# Nanobody mutations at the surface of a capsid cement protein

The target is a capsid cement protein from Marinagarivorans algicola, or possibly one domain of it: MKNFKSEGNNLDLTAPAGGVKSGALYILNGLAVVAKANAAAGKAFVGMRVGIFQLPKANAVAADQGAVAYWDASKNQAVAKAEGNQKIGVFPYGAQGGNNSADVLLTGQLVE

The starting binder is a 112-residue nanobody (VHH): EVQLVESGGGLVQAGGSLRLSCVASGITVGINLIAWYRQPPGNERDWVATIFLEILLYADSVKGRFTVSRDNAKNTLYLQMNSLEPEDTATYYCWDLANDIWGQGTLVTVSS

Computed backbone of the complex, before any changes:
């Protein structure tokens, strides 16, 4: 196969305004990625679009195992409700209320 | 349009086995996150298993007894259910995360 380049799970991207921090999630044109390393605005970085990541979560939010995970871009945290938030994947191990983080399985699909 | 059609349900004795199928159209099972859920009579839907790329996740209640697999050529997911117990009695659904689409379900009844 001559046109295969890579699996596409890790992307070479340009850091948005404000730059990126390693381990943080960014929505870039409807694609959720976790930055592999720090990068200043306008510099290249690797965005990981699929995998299980420990991400910030709204403290009070609880979710069952397998429930849909959404991203609240205004607060930079995972939530369990769709309204006003972008679908990013699922909570593969659920999420407990009272915790400030949860594991999220990112699926790499475009969302609005 | 996206459609998911489950089949293979039926009546089985405790300790027996069944294999459920989920035939997809309008999506590609090898790429999308797809999950099995079940709804016991008079209860809410419970998550059973998820397949996404090479990631396989199972609810604790079915680990070691149920196996998810796929046939990309047939665009079909399978749920192999072994060592069935009466508590496994439910309508089984497949679900596509990206489109939030459910199948019609297939009834599994496990008698003692």
């Amino acid at each position: 196969m001559k046109n295969f380049k890579s699996e596409g799970n890790n992307l070479d991207l340009t850091a948005p305004a404000g730059g990126v921090k390693s381990g943080a999630l960014y929505i870039l044109n409807g694609l959720a990625v976790v930055a592999k390393a720090n990068a200043a605005a306008g510099k290249a970085f690797v965005g990981m679009r699929v995998g299980i990541f420990q991400l910030p979560k709204a403290n009070a939010v609880a979710a069952d195992q397998g429930a849909v995970a959404y991203w609240d871009a205004s607060k930079n945290q995972a939530v369990a409700k769709a309204e006003g938030n972008q679908k990013i994947g699922v909570f593969p191990y659920g999420a407990q209320g009272g915790n400030n983080s949860a594991d999220v399985l990112l699926t790499g699909q475009l969302v609005e | 349009e996206v459609q998911l059609v489950e089949s293979g349900g039926g009546l089985v004795q405790a300790g027996g086995s069944l294999r459920l199928s989920c035939v997809a159209s309008g999506i590609t099972v090898g790429i999308n996150l797809i999950a099995w859920y079940r709804q016991p009579p008079g209860n809410e839907r419970d998550w059973v298993a998820t397949i996404f790329l090479e990631i396989l996740l199972y609810a604790d209640s079915v680990k070691g007894r149920f196996t998810v697999s796929r046939d990309n050529a047939k665009n079909t997911l399978y749920l192999q259910m072994n060592s069935l117990e009466p508590e496994d009695t439910a309508t089984y659904y497949c679900w596509d995360l990206a489109n939030d689409i459910w199948g019609q379900g297939t009834l599994v009844t496990v008698s003692s």

The site is a patch of strands and loops where hydrophobic side chains mix with polar ones. At the outset, the binder's Leu33 in CDR1 rests on target Val90 and Thr107, while CDR2 lies over Val50, Pro92, Leu105 and Thr107. CDR3 covers Val68 and the strand from Lys87 to Val90. From the framework, Tyr37 and Trp47 meet the target around Gln65 and Gly66.

All structures and binding outcomes here come from computational prediction, and none has been measured. Residues are numbered sequentially along each chain, not by an antibody scheme. Mutations are always in the binder, and each variant is compared with the incumbent, the best design so far.

## 1. L33Y in CDR1

With L33Y, predicted binding is much stronger. Tyr33 keeps the leucine's contacts with target Val90 and Thr107 and extends to Leu105, so its broad ring probably covers this largely nonpolar patch more fully. Elsewhere, binder Leu53 gains contact with target Val50, and binder Ala98 loses a backbone hydrogen bond to Lys87. This variant becomes the incumbent.

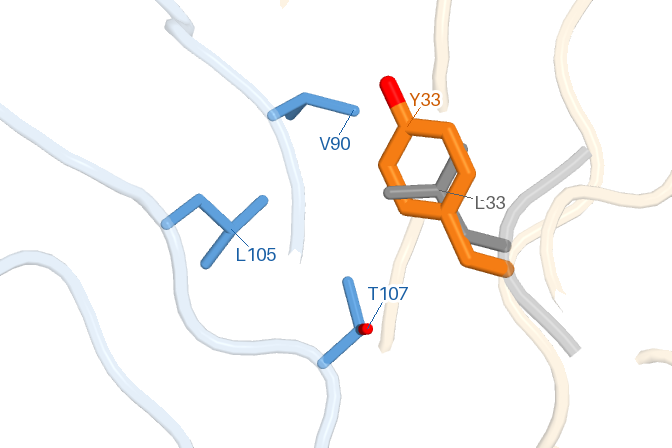
L33Y near target Val90, Leu105 and Thr107, with the old side chain in gray, the new one in orange and target residues in blue. Dashes in these pictures mark polar contacts in a single prediction; the text follows the consensus of the predictions, so the two can differ.

## 2. I55T in CDR2

I55T leaves predicted affinity about the same. Ile55 only grazes target Leu105, and the smaller, more polar threonine makes no lasting contact. There seems to be little to lose in this exchange, and the incumbent keeps isoleucine.

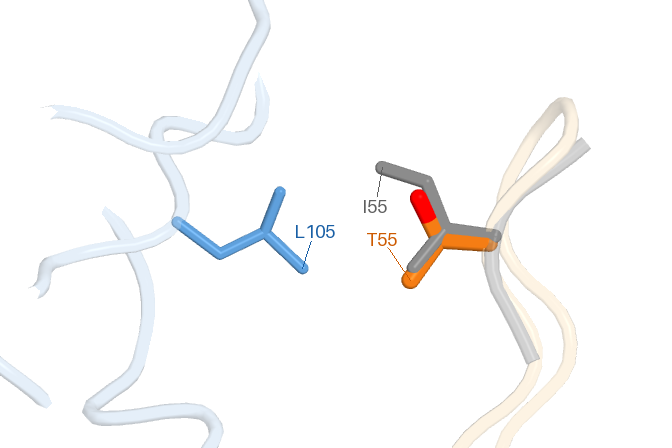
I55T beside target Leu105.

## 3. F52S in CDR2

The predicted effect of F52S is strongly negative. Phe52 lies against target Leu105 and Thr107, whereas serine just brushes Leu105. Removing the ring likely leaves hydrophobic surface uncovered, and a new contact between binder Leu57 and target Tyr93 does not make up for it. Phe52 stays.

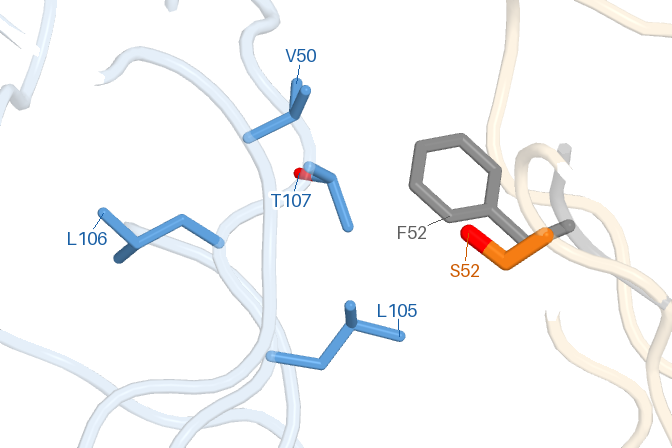
F52S with target Val50, Leu105, Leu106 and Thr107.

## 4. L57F in CDR2

L57F is predicted to impair binding. Leu57 sits against target Pro92, and phenylalanine keeps that contact while also reaching target Ile52 and Leu105. The added contacts do not explain the loss, though the rigid ring may fit less comfortably than leucine. Touching more of the target is no guarantee of improvement, and Leu57 is retained.

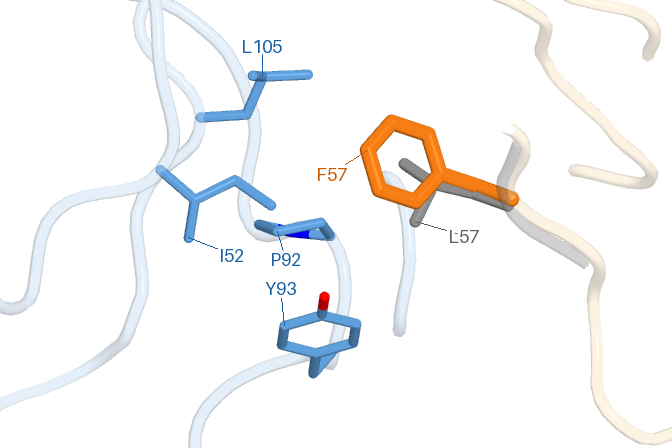
L57F among target Ile52, Pro92, Tyr93 and Leu105.

## 5. T28D in CDR1

Predicted binding is essentially unchanged by T28D. Neither threonine nor aspartate engages the target consistently, so the new negative charge apparently has no partner to attract or repel. The mutation is not carried forward.

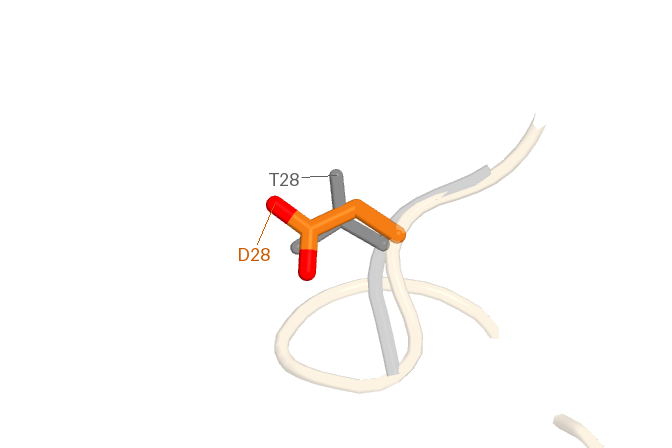
T28D, with no target residue close enough to be drawn.

## 6. L97W in CDR3

Predicted affinity increases with L97W. Leu97 contacts target Val68, Lys87, Gly89, Val90 and Thr107 and makes a backbone hydrogen bond to Lys87. Tryptophan gives up Val68 and Val90, keeps the rest, and adds Ile88, Gln109 and Val111. It also hydrogen-bonds to the backbone of Gly89.

The indole plausibly suits this spot because it offers both a wide nonpolar face and an NH donor, while glycine leaves the strand's backbone accessible. In addition, binder Tyr33 gains a backbone hydrogen bond to target Gln109, and binder Leu57 reaches Tyr93. The incumbent now carries L33Y+L97W.

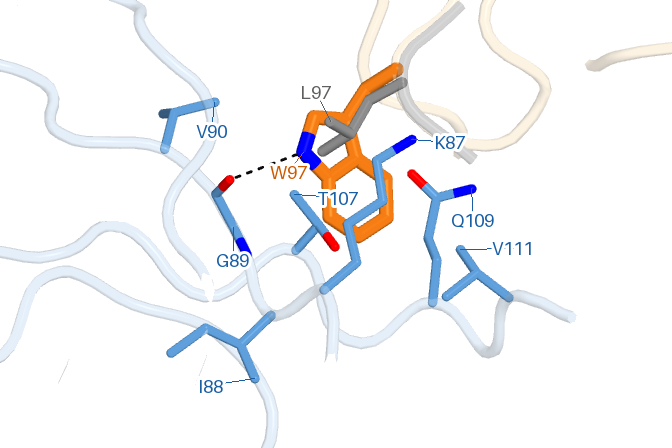
L97W with target Lys87, Ile88, Gly89, Val90, Thr107, Gln109 and Val111.

## 7. L57A in CDR2

L57A makes predicted binding much weaker. Leucine leans on the rings of target Pro92 and Tyr93, but alanine holds no stable contact with the target. Its methyl group is presumably too short to span the gap, and the incumbent stands.

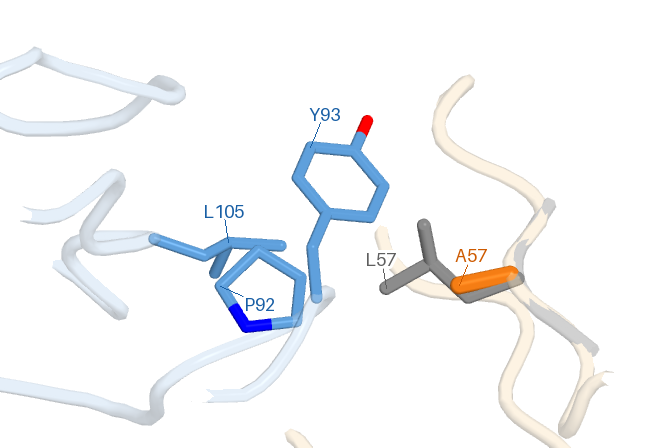
L57A near target Pro92, Tyr93 and Leu105.

## 8. F52Y in CDR2

For F52Y, the predicted effect is negative. Tyrosine stays against target Thr107 and forms a hydrogen bond to its backbone, but loses phenylalanine's contact with Leu105. Accommodating the hydroxyl may draw the ring away from its hydrophobic partner. A new hydrogen bond also has to repay the cost of shedding water, so it need not be a net gain. Phenylalanine remains.

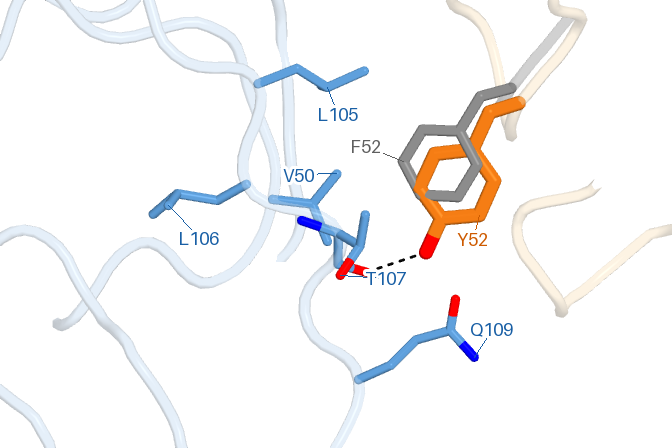
F52Y with target Val50, Leu105, Leu106, Thr107 and Gln109.

## 9. W97S in CDR3

Predicted affinity decreases sharply with W97S. Tryptophan bridges the target's Lys87 to Gly89 stretch and the Thr107 to Val111 region, while the serine variant cannot be placed reliably on the target. Its contacts therefore cannot be read, but the result suggests that the large side chain anchors the complex. Trp97 is kept.

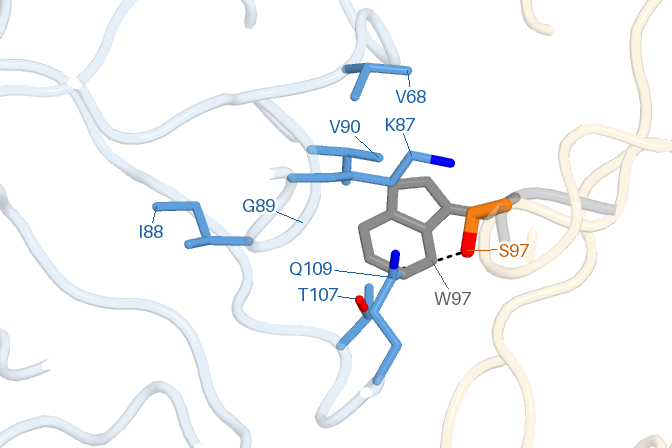
W97S with target Val68, Lys87, Ile88, Gly89, Val90, Thr107 and Gln109.

## 10. L57P in CDR2

L57P is predicted to impair binding severely. Leucine contacts target Pro92 and Tyr93, but with proline the whole binding arrangement becomes uncertain. Proline has less reach, lacks a backbone NH and restricts the chain, so it may both remove packing and distort CDR2. The incumbent is unchanged.

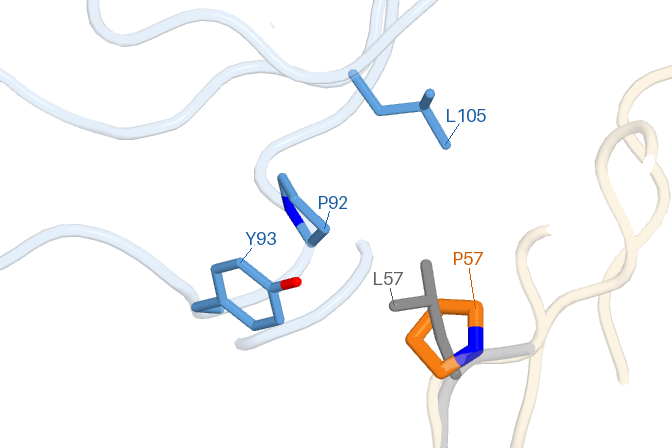
L57P near target Pro92, Tyr93 and Leu105, with the variant laid onto the earlier design's pose.

## 11. Y33L in CDR1

Y33L restores the starting residue, now alongside Trp97, and predicted binding is weaker. Leucine still meets target Val90 and Thr107, but the contact with Leu105 and the backbone hydrogen bond to Gln109 disappear. Binder Leu57 also lets go of Tyr93.

Binder Phe52 and Ile55 pick up target Val50 and Leu105, respectively, and binder Ala98 regains its backbone bond to Lys87, but these gains do not compensate. Tyrosine is favored with either leucine or tryptophan at position 97, and it stays.

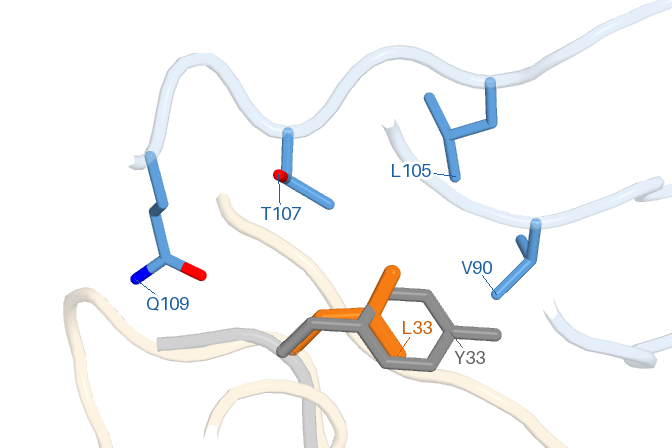
Y33L with target Val90, Leu105, Thr107 and Gln109.

## 12. Y58R in CDR2

The predicted effect of Y58R is about neutral. Tyrosine and arginine both only skim target Gln65, suggesting that this position lies at the fringe of the interface. The hydrogen bond from binder Tyr37 to the backbone of target Gly66 is lost without evident cost. The incumbent retains Tyr58.

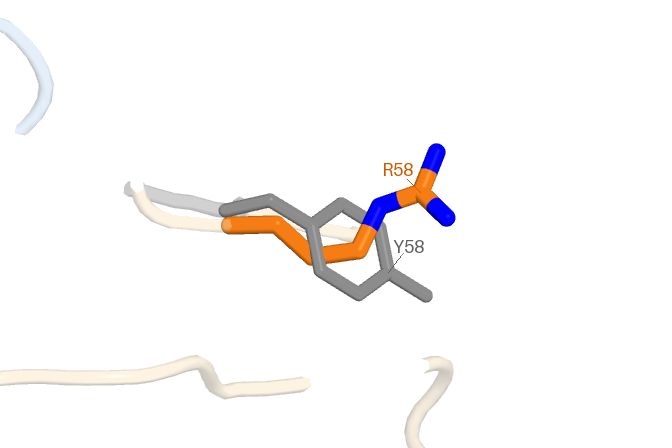
Y58R, with no target residue near enough to appear.

## 13. Y58F in CDR2

Y58F makes no appreciable difference to predicted affinity. Phenylalanine has the same marginal contact with target Gln65 as tyrosine. Together with the arginine variant, this implies that neither the hydroxyl nor the ring matters much here. The mutation is set aside.

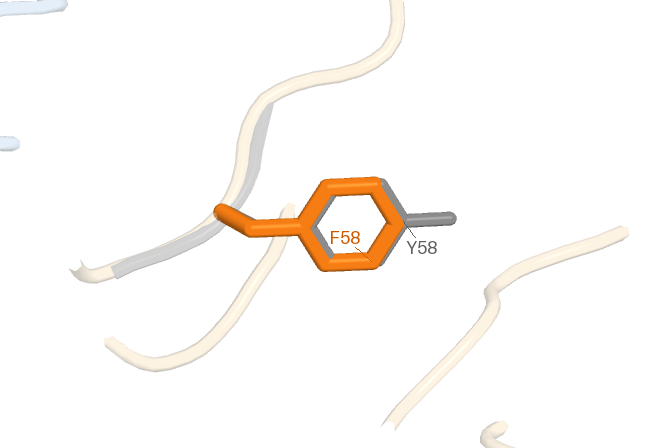
Y58F, shown without target residues because none lies close enough.

## 14. Y33F in CDR1

Predicted affinity decreases with Y33F. Like tyrosine, phenylalanine contacts target Val90, Leu105 and Thr107 and keeps the backbone hydrogen bond to Gln109, so the contacts do not account for the difference. The residues differ only by a hydroxyl, which seems to contribute in a way these contacts do not reveal. Tyr33 remains in place.

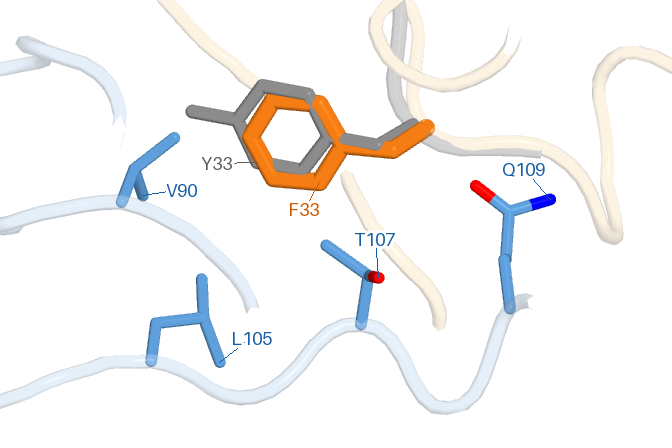
Y33F near target Val90, Leu105, Thr107 and Gln109.

## 15. I55Y in CDR2

I55Y is predicted to improve binding. In the incumbent, Ile55 touches target Ile52, while tyrosine lies against both Ile52 and Leu105. The longer aromatic side chain probably covers hydrophobic surface that isoleucine reaches poorly, which would also explain why shrinking to threonine cost little earlier.

The interface adjusts elsewhere too. Binder Asp60 gains a backbone hydrogen bond to target Gln65, while binder Tyr33 loses Leu105 and binder Leu57 loses Tyr93. I55Y joins L33Y+L97W in the incumbent.

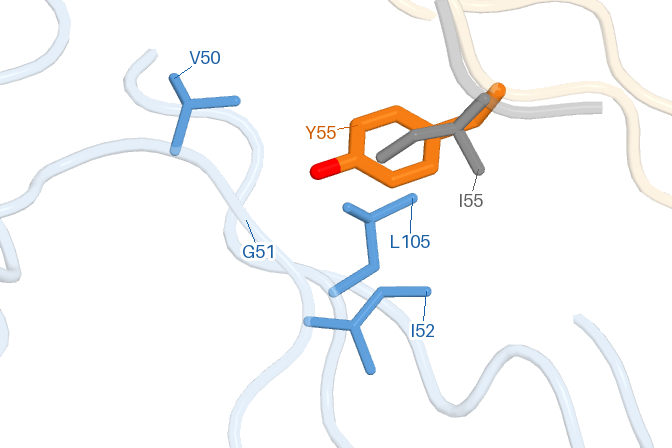
I55Y with target Val50, Gly51, Ile52 and Leu105.

## 16. F52T in CDR2

With F52T, predicted binding is far weaker. Phenylalanine's contacts with target Leu105 and Thr107 vanish, and threonine establishes none that persist. The binder shifts on the target, breaking the contact of its Leu57 with Pro92 and the backbone bond of its Asp60 to Gln65. As with serine, a small polar residue seems unable to replace a ring that helps seat CDR2. Phe52 is retained.

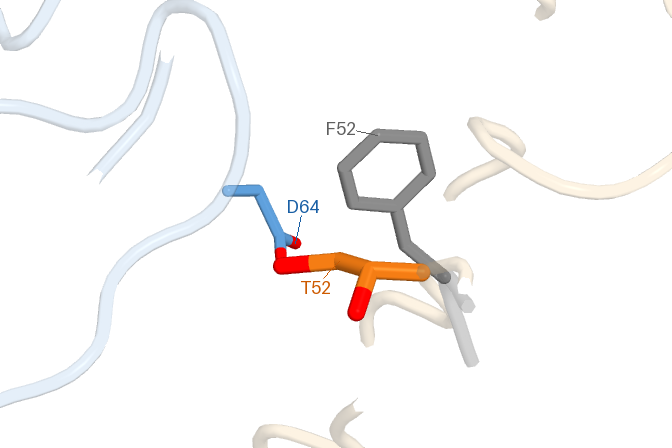
F52T with target Asp64, showing the old binder laid onto the new pose.

## The final design and what the target wants

The best design overall carries L33Y+I55Y+L97W: EVQLVESGGGLVQAGGSLRLSCVASGITVGINYIAWYRQPPGNERDWVATIFLEYLLYADSVKGRFTVSRDNAKNTLYLQMNSLEPEDTATYYCWDWANDIWGQGTLVTVSS

Its predicted binding is much stronger than that of the starting nanobody, and its interface is modelled with confidence.

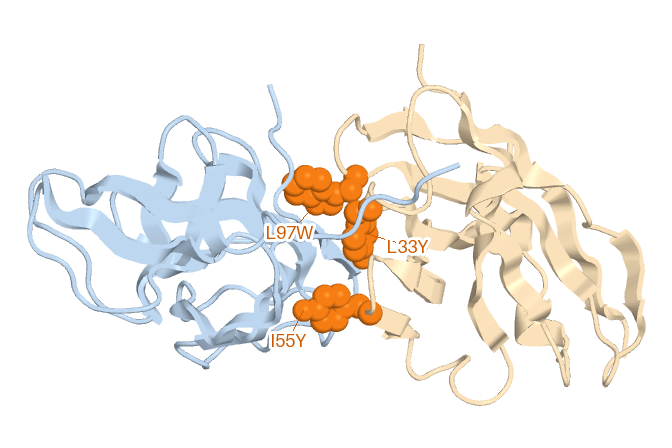
The whole final complex, with the target in pale blue, the binder in pale orange and the side chains that differ from the start as orange spheres.

The predictions favor large aromatic side chains at particular places. Binder position 97 does best with tryptophan, which spreads from target Lys87 to Val111 and hydrogen-bonds to the backbone of Lys87 and Gly89. Position 33 prefers tyrosine to leucine or phenylalanine over target Val90 and Thr107. Tyrosine is also favored at position 55, against target Ile52 and Leu105.

Fit appears to matter as much as size. Position 52 favors phenylalanine, without a hydroxyl, on target Leu105 and Thr107. Position 57 favors leucine on target Pro92, with both the larger and the smaller replacements faring worse. Binder Tyr37, Trp47, Asp60 and Trp95 complete the modelled interface around target Gln65, Gly66 and Val68, but their preferences are untested.

The predictions argue most strongly against small polar residues at binder positions 52 and 97, and against alanine or proline at 57. Positions 28 and 58 tolerate the mutations tried but gain nothing from them. An extra contact or hydrogen bond is not enough by itself, and the favored designs combine broad coverage of the target's nonpolar surface with side chains shaped to fit it.